Reshaping an antibody interface against a DUF2797 domain-containing protein

The target is a DUF2797 domain-containing protein from Bacillales, possibly a single domain of it.

Target sequence: MLQCPNCRGKDIGKIGSQQYYCWNCFIELSISDNNELAVHQIEADGSLSSLNDLFTDDERRIQW

The binder is an antibody Fv, numbered sequentially along each chain.

Starting sequence: VH: EVQLVQSGAEVKKPGSSVKVSCKASGGTFLTYYISWVRQAPGQGLEWMGGIAPYLGTPNYAQKFQGRVTITADESTSTAYMELSSLRSEDTAVYYCARFSVTNPDEPPSWGQGTLVTVSS VL: NFMLTQPHSVSESPGKTVTISCTRSSGSIGDYLVYWYQQRPGSAPTTVIYRNNQRPSGVPDRFSGSIDSSSNSASLTISGLKTEDEADYYCQSSDNINDEFVFGGGTKLTVL

Backbone model:
Amino acid sequence: MLQCPNCRGKDIGKIGSQQYYCWNCFIELSISDNNELAVHQIEADGSLSSLNDLFTDDERRIQW
Amino acid sequence: EVQLVQSGAEVKKPGSSVKVSCKASGGTFLTYYISWVRQAPGQGLEWMGGIAPYLGTPNYAQKFQGRVTITADESTSTAYMELSSLRSEDTAVYYCARFSVTNPDEPPSWGQGTLVTVSS
Amino acid sequence: NFMLTQPHSVSESPGKTVTISCTRSSGSIGDYLVYWYQQRPGSAPTTVIYRNNQRPSGVPDRFSGSIDSSSNSASLTISGLKTEDEADYYCQSSDNINDEFVFGGGTKLTVL
């Protein structure tokens, strides 16, 4: 089960084919081909700003 | 201050399709999650699916998978829900609701509803 | 079979307090945000509580939301009941197994 790398919460909604959203933290989580979470903030114009540098590689690695 | 205005009531024959629109104003459409909910006469609220317009890819409730199509047009700030193969039990009021994906202090807001009547 | 269970109806006198429960059938209630909606007859729903316990602007402070982990339920509490509070009330939360939002069955509040 997917968990938020920021709050470790479970309230993760699927909003696209490989995209999820943490309703507690208001951040977007994308699954990449290498089984890694890309973390983004959604901007007012709908663009995505990477938050990856706020997390370690281990925090962003998906453990199924 | 976000307002959701839905298209007008429709009367449809069984086997046809209906497409309901939900136009958002007073906010930034790309920062919404638009949810579609229906309510049959005398019944409760039933979630159908939703879409994040910046992604363009919807998610659907299992019950409606295969019959519902949800889309968004960012140029007109309008979301759409199309339900196909209509039957009499699809007679309901269809609502859109908007959740902010950027602002935790912004509560969900609802459209006024669209009555769809499927005459048998 | 994820469900949010609400009492079918509740009634209470003006000026009194009522509590409407919303019990989660699987998973922990505290792991998923709860929303509460009011629907008067013939009208669209409106949000009275969001994110468990937050009140939208314009909703009176006599409306409150709470979470009880021990009973695995959320509650909407309305104090100082007024006749205008007579409505249907729905809770909503997430089913993360099936990636769906789910509504409770609704509670008809009668103010007598």

The site spans several strands and their adjoining loops. The heavy chain covers a largely nonpolar surface around target I15, Y21 and I42, the light chain faces target K10 and D11, and both meet at target W23. All structures and outcomes here come from computational prediction of the interface, not from measurement. Each mutant is compared with the parent sequence, meaning the best design so far.

Mutant 1. With heavy-chain V101A and light-chain D31E, predicted affinity stays where it was. Alanine keeps the backbone hydrogen bond to target Y21 but is too short to reach W23 and I42 as valine does. The longer glutamate turns a marginal contact with target K10 into a salt bridge. Loss and gain may cancel, and neither swap is kept.

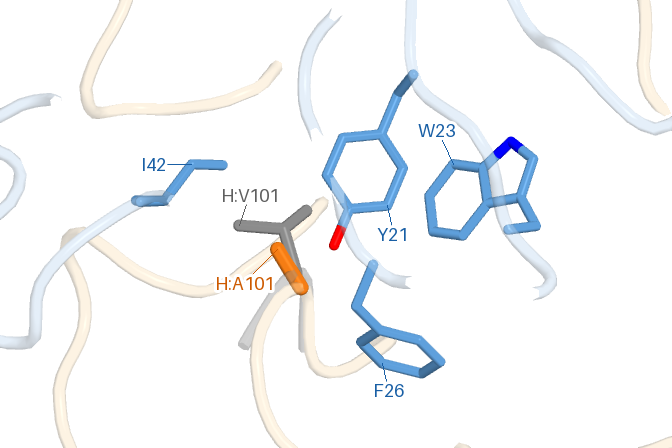
Heavy-chain V101A beside target Y21, W23, F26 and I42, with the old side chain gray, the new one orange and target residues blue. The close-ups each come from a single predicted structure, whose polar contacts are dashed; the text follows the consensus of the predictions, so the two can differ.

Mutant 2. Here heavy-chain S100D/T102L is examined, and modelled binding is unaffected. Position 100 gives up faint contacts with target W23 and F26, while position 102 shifts from target I42 to A44. This part of CDR-H3 appears tolerant, and the parent sequence stands.

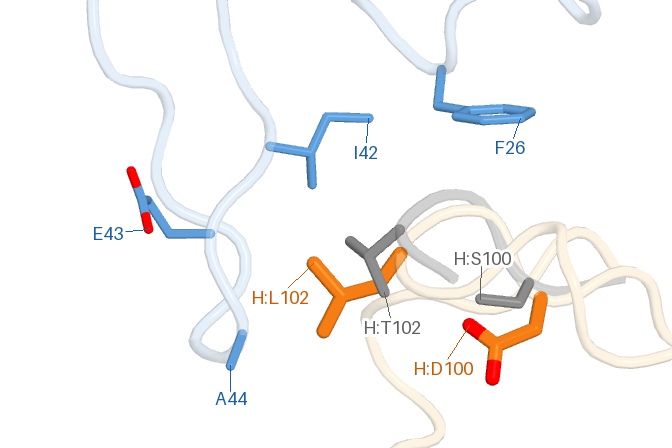
Heavy-chain S100D/T102L with target F26, I42, E43 and A44.

Mutant 3. When heavy-chain Y54F/N59R and light-chain L33I are tried, binding holds steady, per the model. Phenylalanine loses contact with target L48, and arginine replaces a hydrogen bond to the target K14 backbone with a positive charge close to that lysine. Isoleucine adds contact with target D11 and N24, which may compensate. The swaps are set aside.

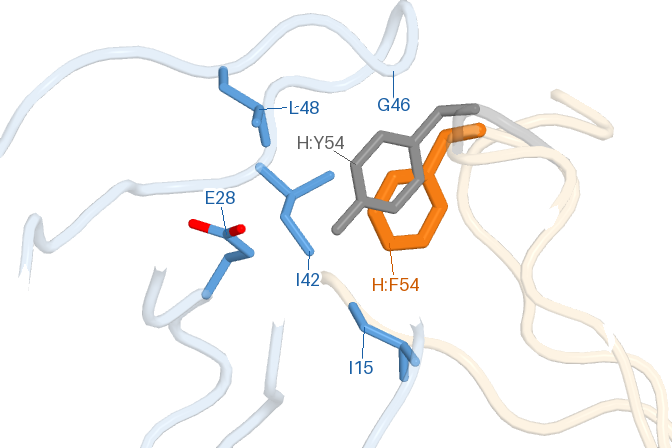
Heavy-chain Y54F with target I15, E28, I42, G46 and L48.

Mutant 4. The binder bearing heavy-chain N59S/V101L and light-chain Y32H is predicted to outperform the parent sequence. Leucine keeps valine's contacts with target Y21, W23 and I42 and may fill that hydrophobic patch more fully. Serine drops the hydrogen bond to target K14, and histidine only grazes target K10 and D11, although light-chain D31 gains a backbone hydrogen bond to D11. No swap can be credited alone, and all three are carried forward.

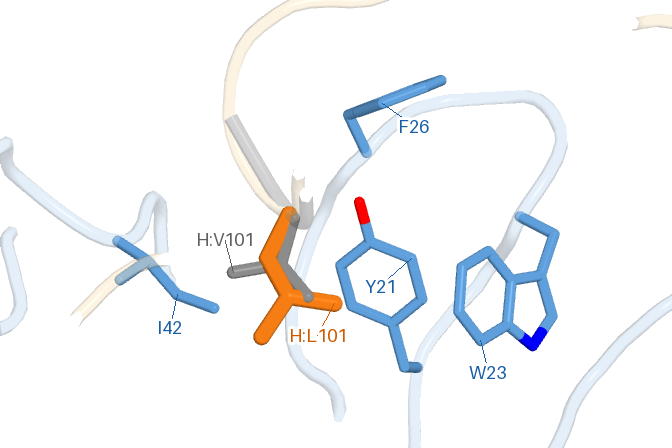
Heavy-chain V101L with target Y21, W23, F26 and I42.

Mutant 5. Heavy-chain L101V/T102L/N103L seems to hurt predicted binding. In the parent sequence this stretch lies against target Y21, W23 and I42 and brushes F26, but the mutant cannot be placed reliably on the target, so contacts offer no explanation. Heavy-chain V101 and L102 have both been tolerated before, which casts suspicion on N103L or on the combination. The mutant is discarded.

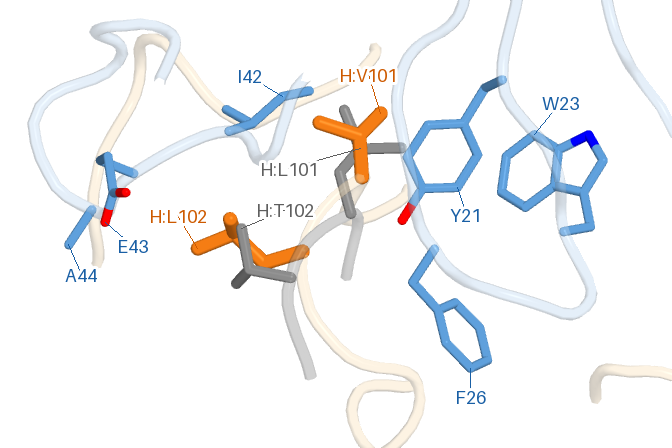
Heavy-chain L101V/T102L with target Y21, W23, F26, I42 and A44.

Mutant 6. Light-chain L33V/R51H brings no computed change from the parent sequence, which is retained. Valine still touches target D11 and W23 but lacks the backbone hydrogen bond to D11. Histidine bonds to target N24 while giving up arginine's bond to the W23 backbone and its contact with F26. Some of this polar network therefore seems dispensable.

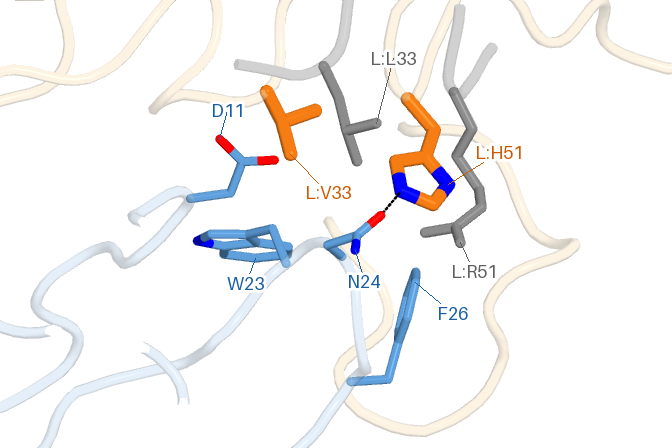
Light-chain L33V/R51H with target D11, W23, N24 and F26.

Mutant 7. With heavy-chain T57Y and light-chain R51W, predicted affinity falls. Tyrosine extends the contact at target G16 to S17. Tryptophan stays against target F26 but loses the hydrogen bonds to the W23 and N24 backbones. Since the tolerated histidine keeps a bond to target N24, a polar link to this loop may matter, though the tyrosine could also be responsible. Neither swap is kept.

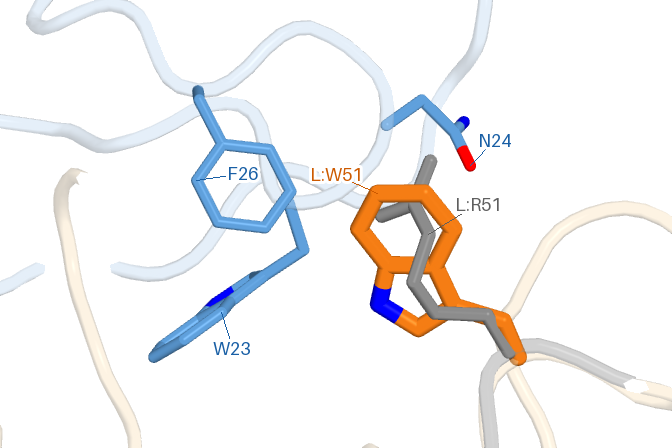
Light-chain R51W with target W23, N24 and F26.

Mutant 8. Here heavy-chain Y54L/L55Y is examined, and modelled binding is greatly enhanced. In the parent sequence, tyrosine 54 touches target I15 and I42 and hydrogen-bonds to E28, while leucine 55 touches I15 and Q19. After the exchange, tyrosine 55 supplies that bond and lies across target I15, G16, Q19 and E28, while leucine 54 covers I42 and G46. The ring probably fits better at 55, where broad packing and a hydroxyl-to-carboxylate bond come together. Both swaps are carried forward.

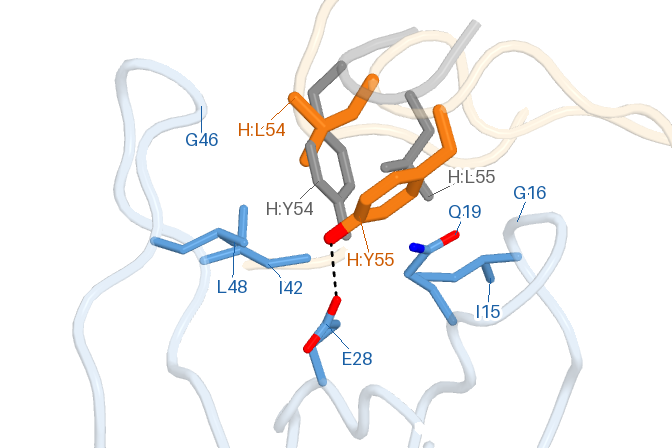
Heavy-chain Y54L/L55Y with target I15, G16, Q19, E28, I42 and G46.

Mutant 9. When heavy-chain F99Q and light-chain H32Y are tried, binding rises, per the model. Glutamine rests against target W23, as phenylalanine does. The restored tyrosine regains firm contact with target K10 and D11, and neighbouring light-chain D31 forms a salt bridge with K10. The contacts suggest a light-chain contribution without isolating it, and both swaps are kept.

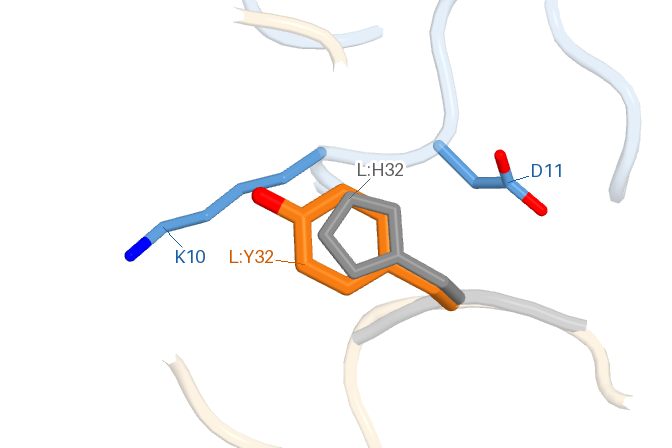
Light-chain H32Y with target K10 and D11.

Mutant 10. Heavy-chain Y32V/Y55I seems to hurt predicted binding and is not kept. Position 32 has no stable target contact with either residue. Isoleucine 55 retains target I15 and Q19 but loses G16 and E28, including the hydrogen bond. That loss is the likelier cause, although an indirect effect of the valine is possible.

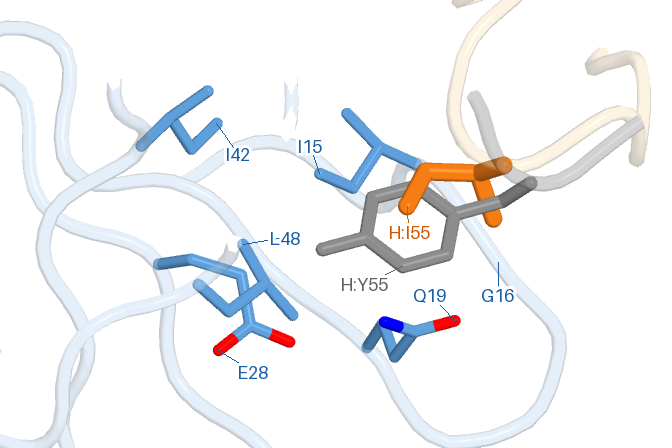
Heavy-chain Y55I with target I15, G16, Q19 and E28.

Mutant 11. The binder bearing heavy-chain Y55W/Q99R is predicted to perform like the parent sequence, which stands. Tryptophan loses target G16 and the hydrogen bond to E28, but still touches E28 and now reaches I42 and L48. The wider nonpolar contact may repay the missing bond. Arginine, like glutamine, lies against target W23.

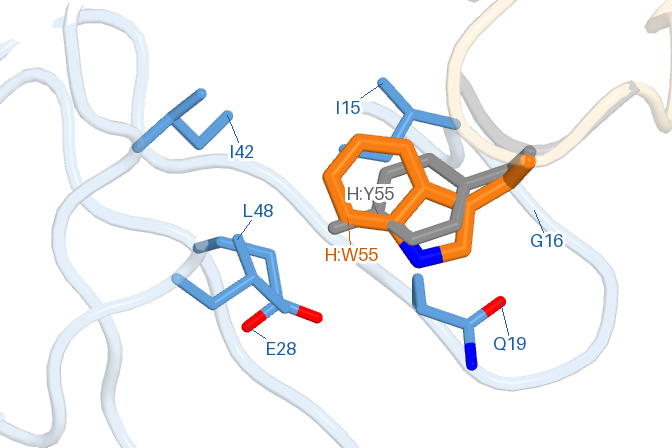
Heavy-chain Y55W with target I15, Q19, E28, I42 and L48.

Mutant 12. Heavy-chain Y33V/Y55K with light-chain Y32L is a large computed regression from the parent sequence. Valine loses target I15, lysine fails to engage target E28 despite its opposite charge, and leucine leaves target K10 and scarcely meets D11. The salt bridge from light-chain D31 also disappears. Removing three tyrosines probably thins the packing on both chains, and the mutant is discarded.

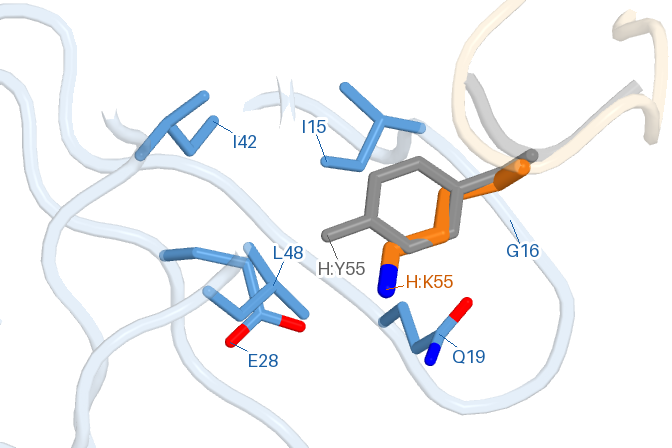
Heavy-chain Y55K with target I15, G16, Q19 and E28.

Mutant 13. With heavy-chain Y55W and light-chain F101R, predicted affinity stays about the same. Tryptophan again trades the bond to target E28 for contact with I42 and L48, while arginine keeps little of phenylalanine's contact with target W23. A large aromatic at heavy-chain 55 again seems sufficient, and the light-chain ring appears nonessential. The parent sequence is retained.

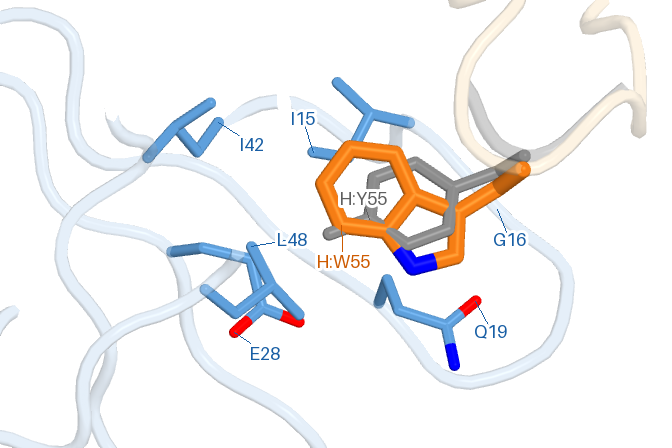
Heavy-chain Y55W among target I15, G16, Q19, E28, I42 and L48.

Mutant 14. Here heavy-chain T31Y and light-chain D31K are examined, and modelled binding is sharply diminished. Tyrosine keeps target A44 and adds hydrogen bonds to the D45 and G46 backbones. Lysine gains backbone bonds to target K10 and D11, but replaces the salt bridge to K10 with a like charge. Repulsion may outweigh the new bonds, or the bulky tyrosine may carry its own cost. Neither swap is kept.

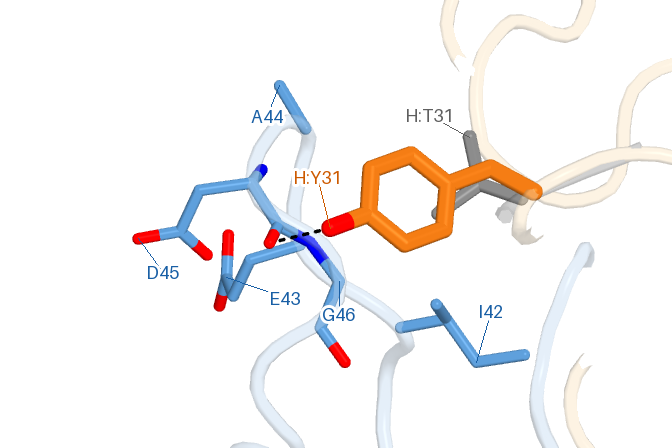
Heavy-chain T31Y with target A44, D45 and G46.

Mutant 15. When heavy-chain L54T/S59W is tried, binding drops, per the model. The smaller, more polar threonine loses target I42 and only skims G46. Tryptophan makes fuller contact with target K14 than serine does, but heavy-chain Y55 slips off target G16. Poorer hydrophobic packing by CDR-H2 is a plausible cause, and the parent sequence stands.

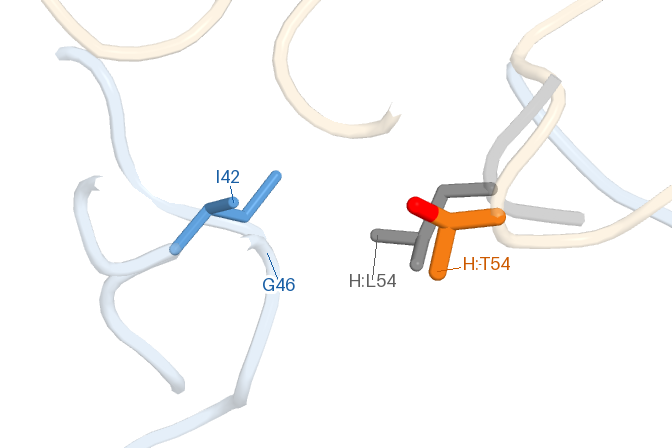
Heavy-chain L54T with target I42 and G46.

Mutant 16. The binder bearing light-chain S94L/N96S is predicted to outperform the parent sequence. Leucine replaces a hydrogen bond to target D11 with packing against D11 and I12. Serine 96 gives up asparagine's bond to the target K10 backbone and makes only glancing contacts. Surface hydrogen bonds compete with water, so the added packing may be worth more. Both swaps are kept.

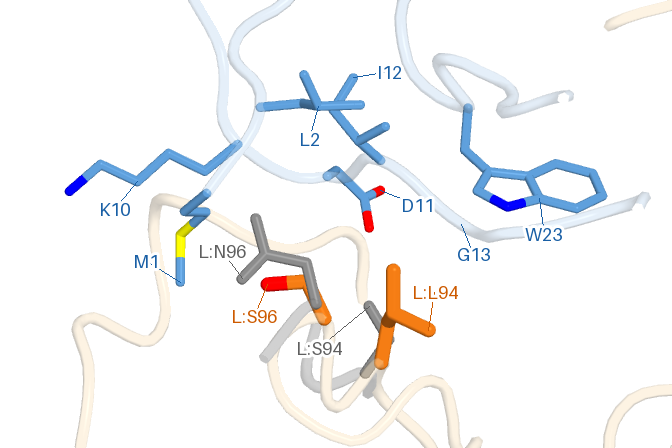
Light-chain S94L/N96S with target M1, K10, D11, I12 and W23.

Mutant 16 is the best design overall, with a confidently modelled interface and far better predicted binding than the start. It carries heavy-chain Y54L/L55Y/N59S/F99Q/V101L and light-chain S94L/N96S.

Final sequence: VH: EVQLVQSGAEVKKPGSSVKVSCKASGGTFLTYYISWVRQAPGQGLEWMGGIAPLYGTPSYAQKFQGRVTITADESTSTAYMELSSLRSEDTAVYYCARQSLTNPDEPPSWGQGTLVTVSS VL: NFMLTQPHSVSESPGKTVTISCTRSSGSIGDYLVYWYQQRPGSAPTTVIYRNNQRPSGVPDRFSGSIDSSSNSASLTISGLKTEDEADYYCQSLDSINDEFVFGGGTKLTVL

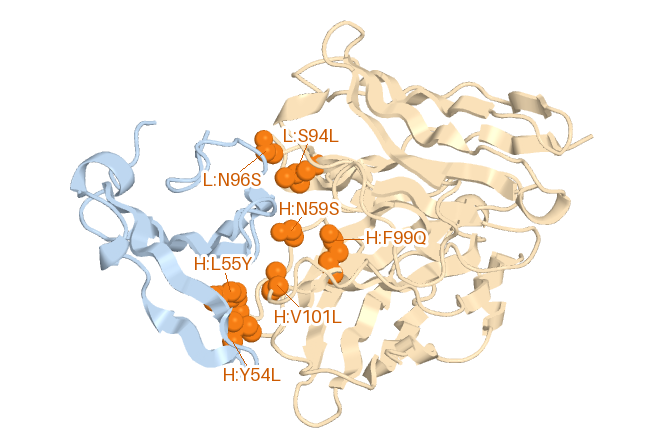
The final complex, with the target pale blue, the binder pale orange and side chains that differ from the start as orange spheres.

Because every mutant combines swaps, the preferences at single positions are inferences. On the heavy chain, the predictions favor a large aromatic at 55, either tyrosine bonded to target E28 or tryptophan reaching I42 and L48. They also favor leucines at 54 and 101 to cover target I42, Y21 and W23, with tyrosine retained at 33 against target I15 and W23. Position 99 accepts varied side chains.

On the light chain, the predictions favor an acidic residue at 31 and tyrosine at 32 facing target K10, a residue at 51 that hydrogen-bonds to target N24, and leucine at 94 against target I12, paired with serine at 96. They argue against smaller or nonaromatic replacements for the contacting tyrosines, threonine at heavy-chain 54, leucines together at heavy-chain 102 and 103, tryptophan at light-chain 51, and a positive charge at light-chain 31. Extra hydrogen bonds alone do not ensure better predicted binding.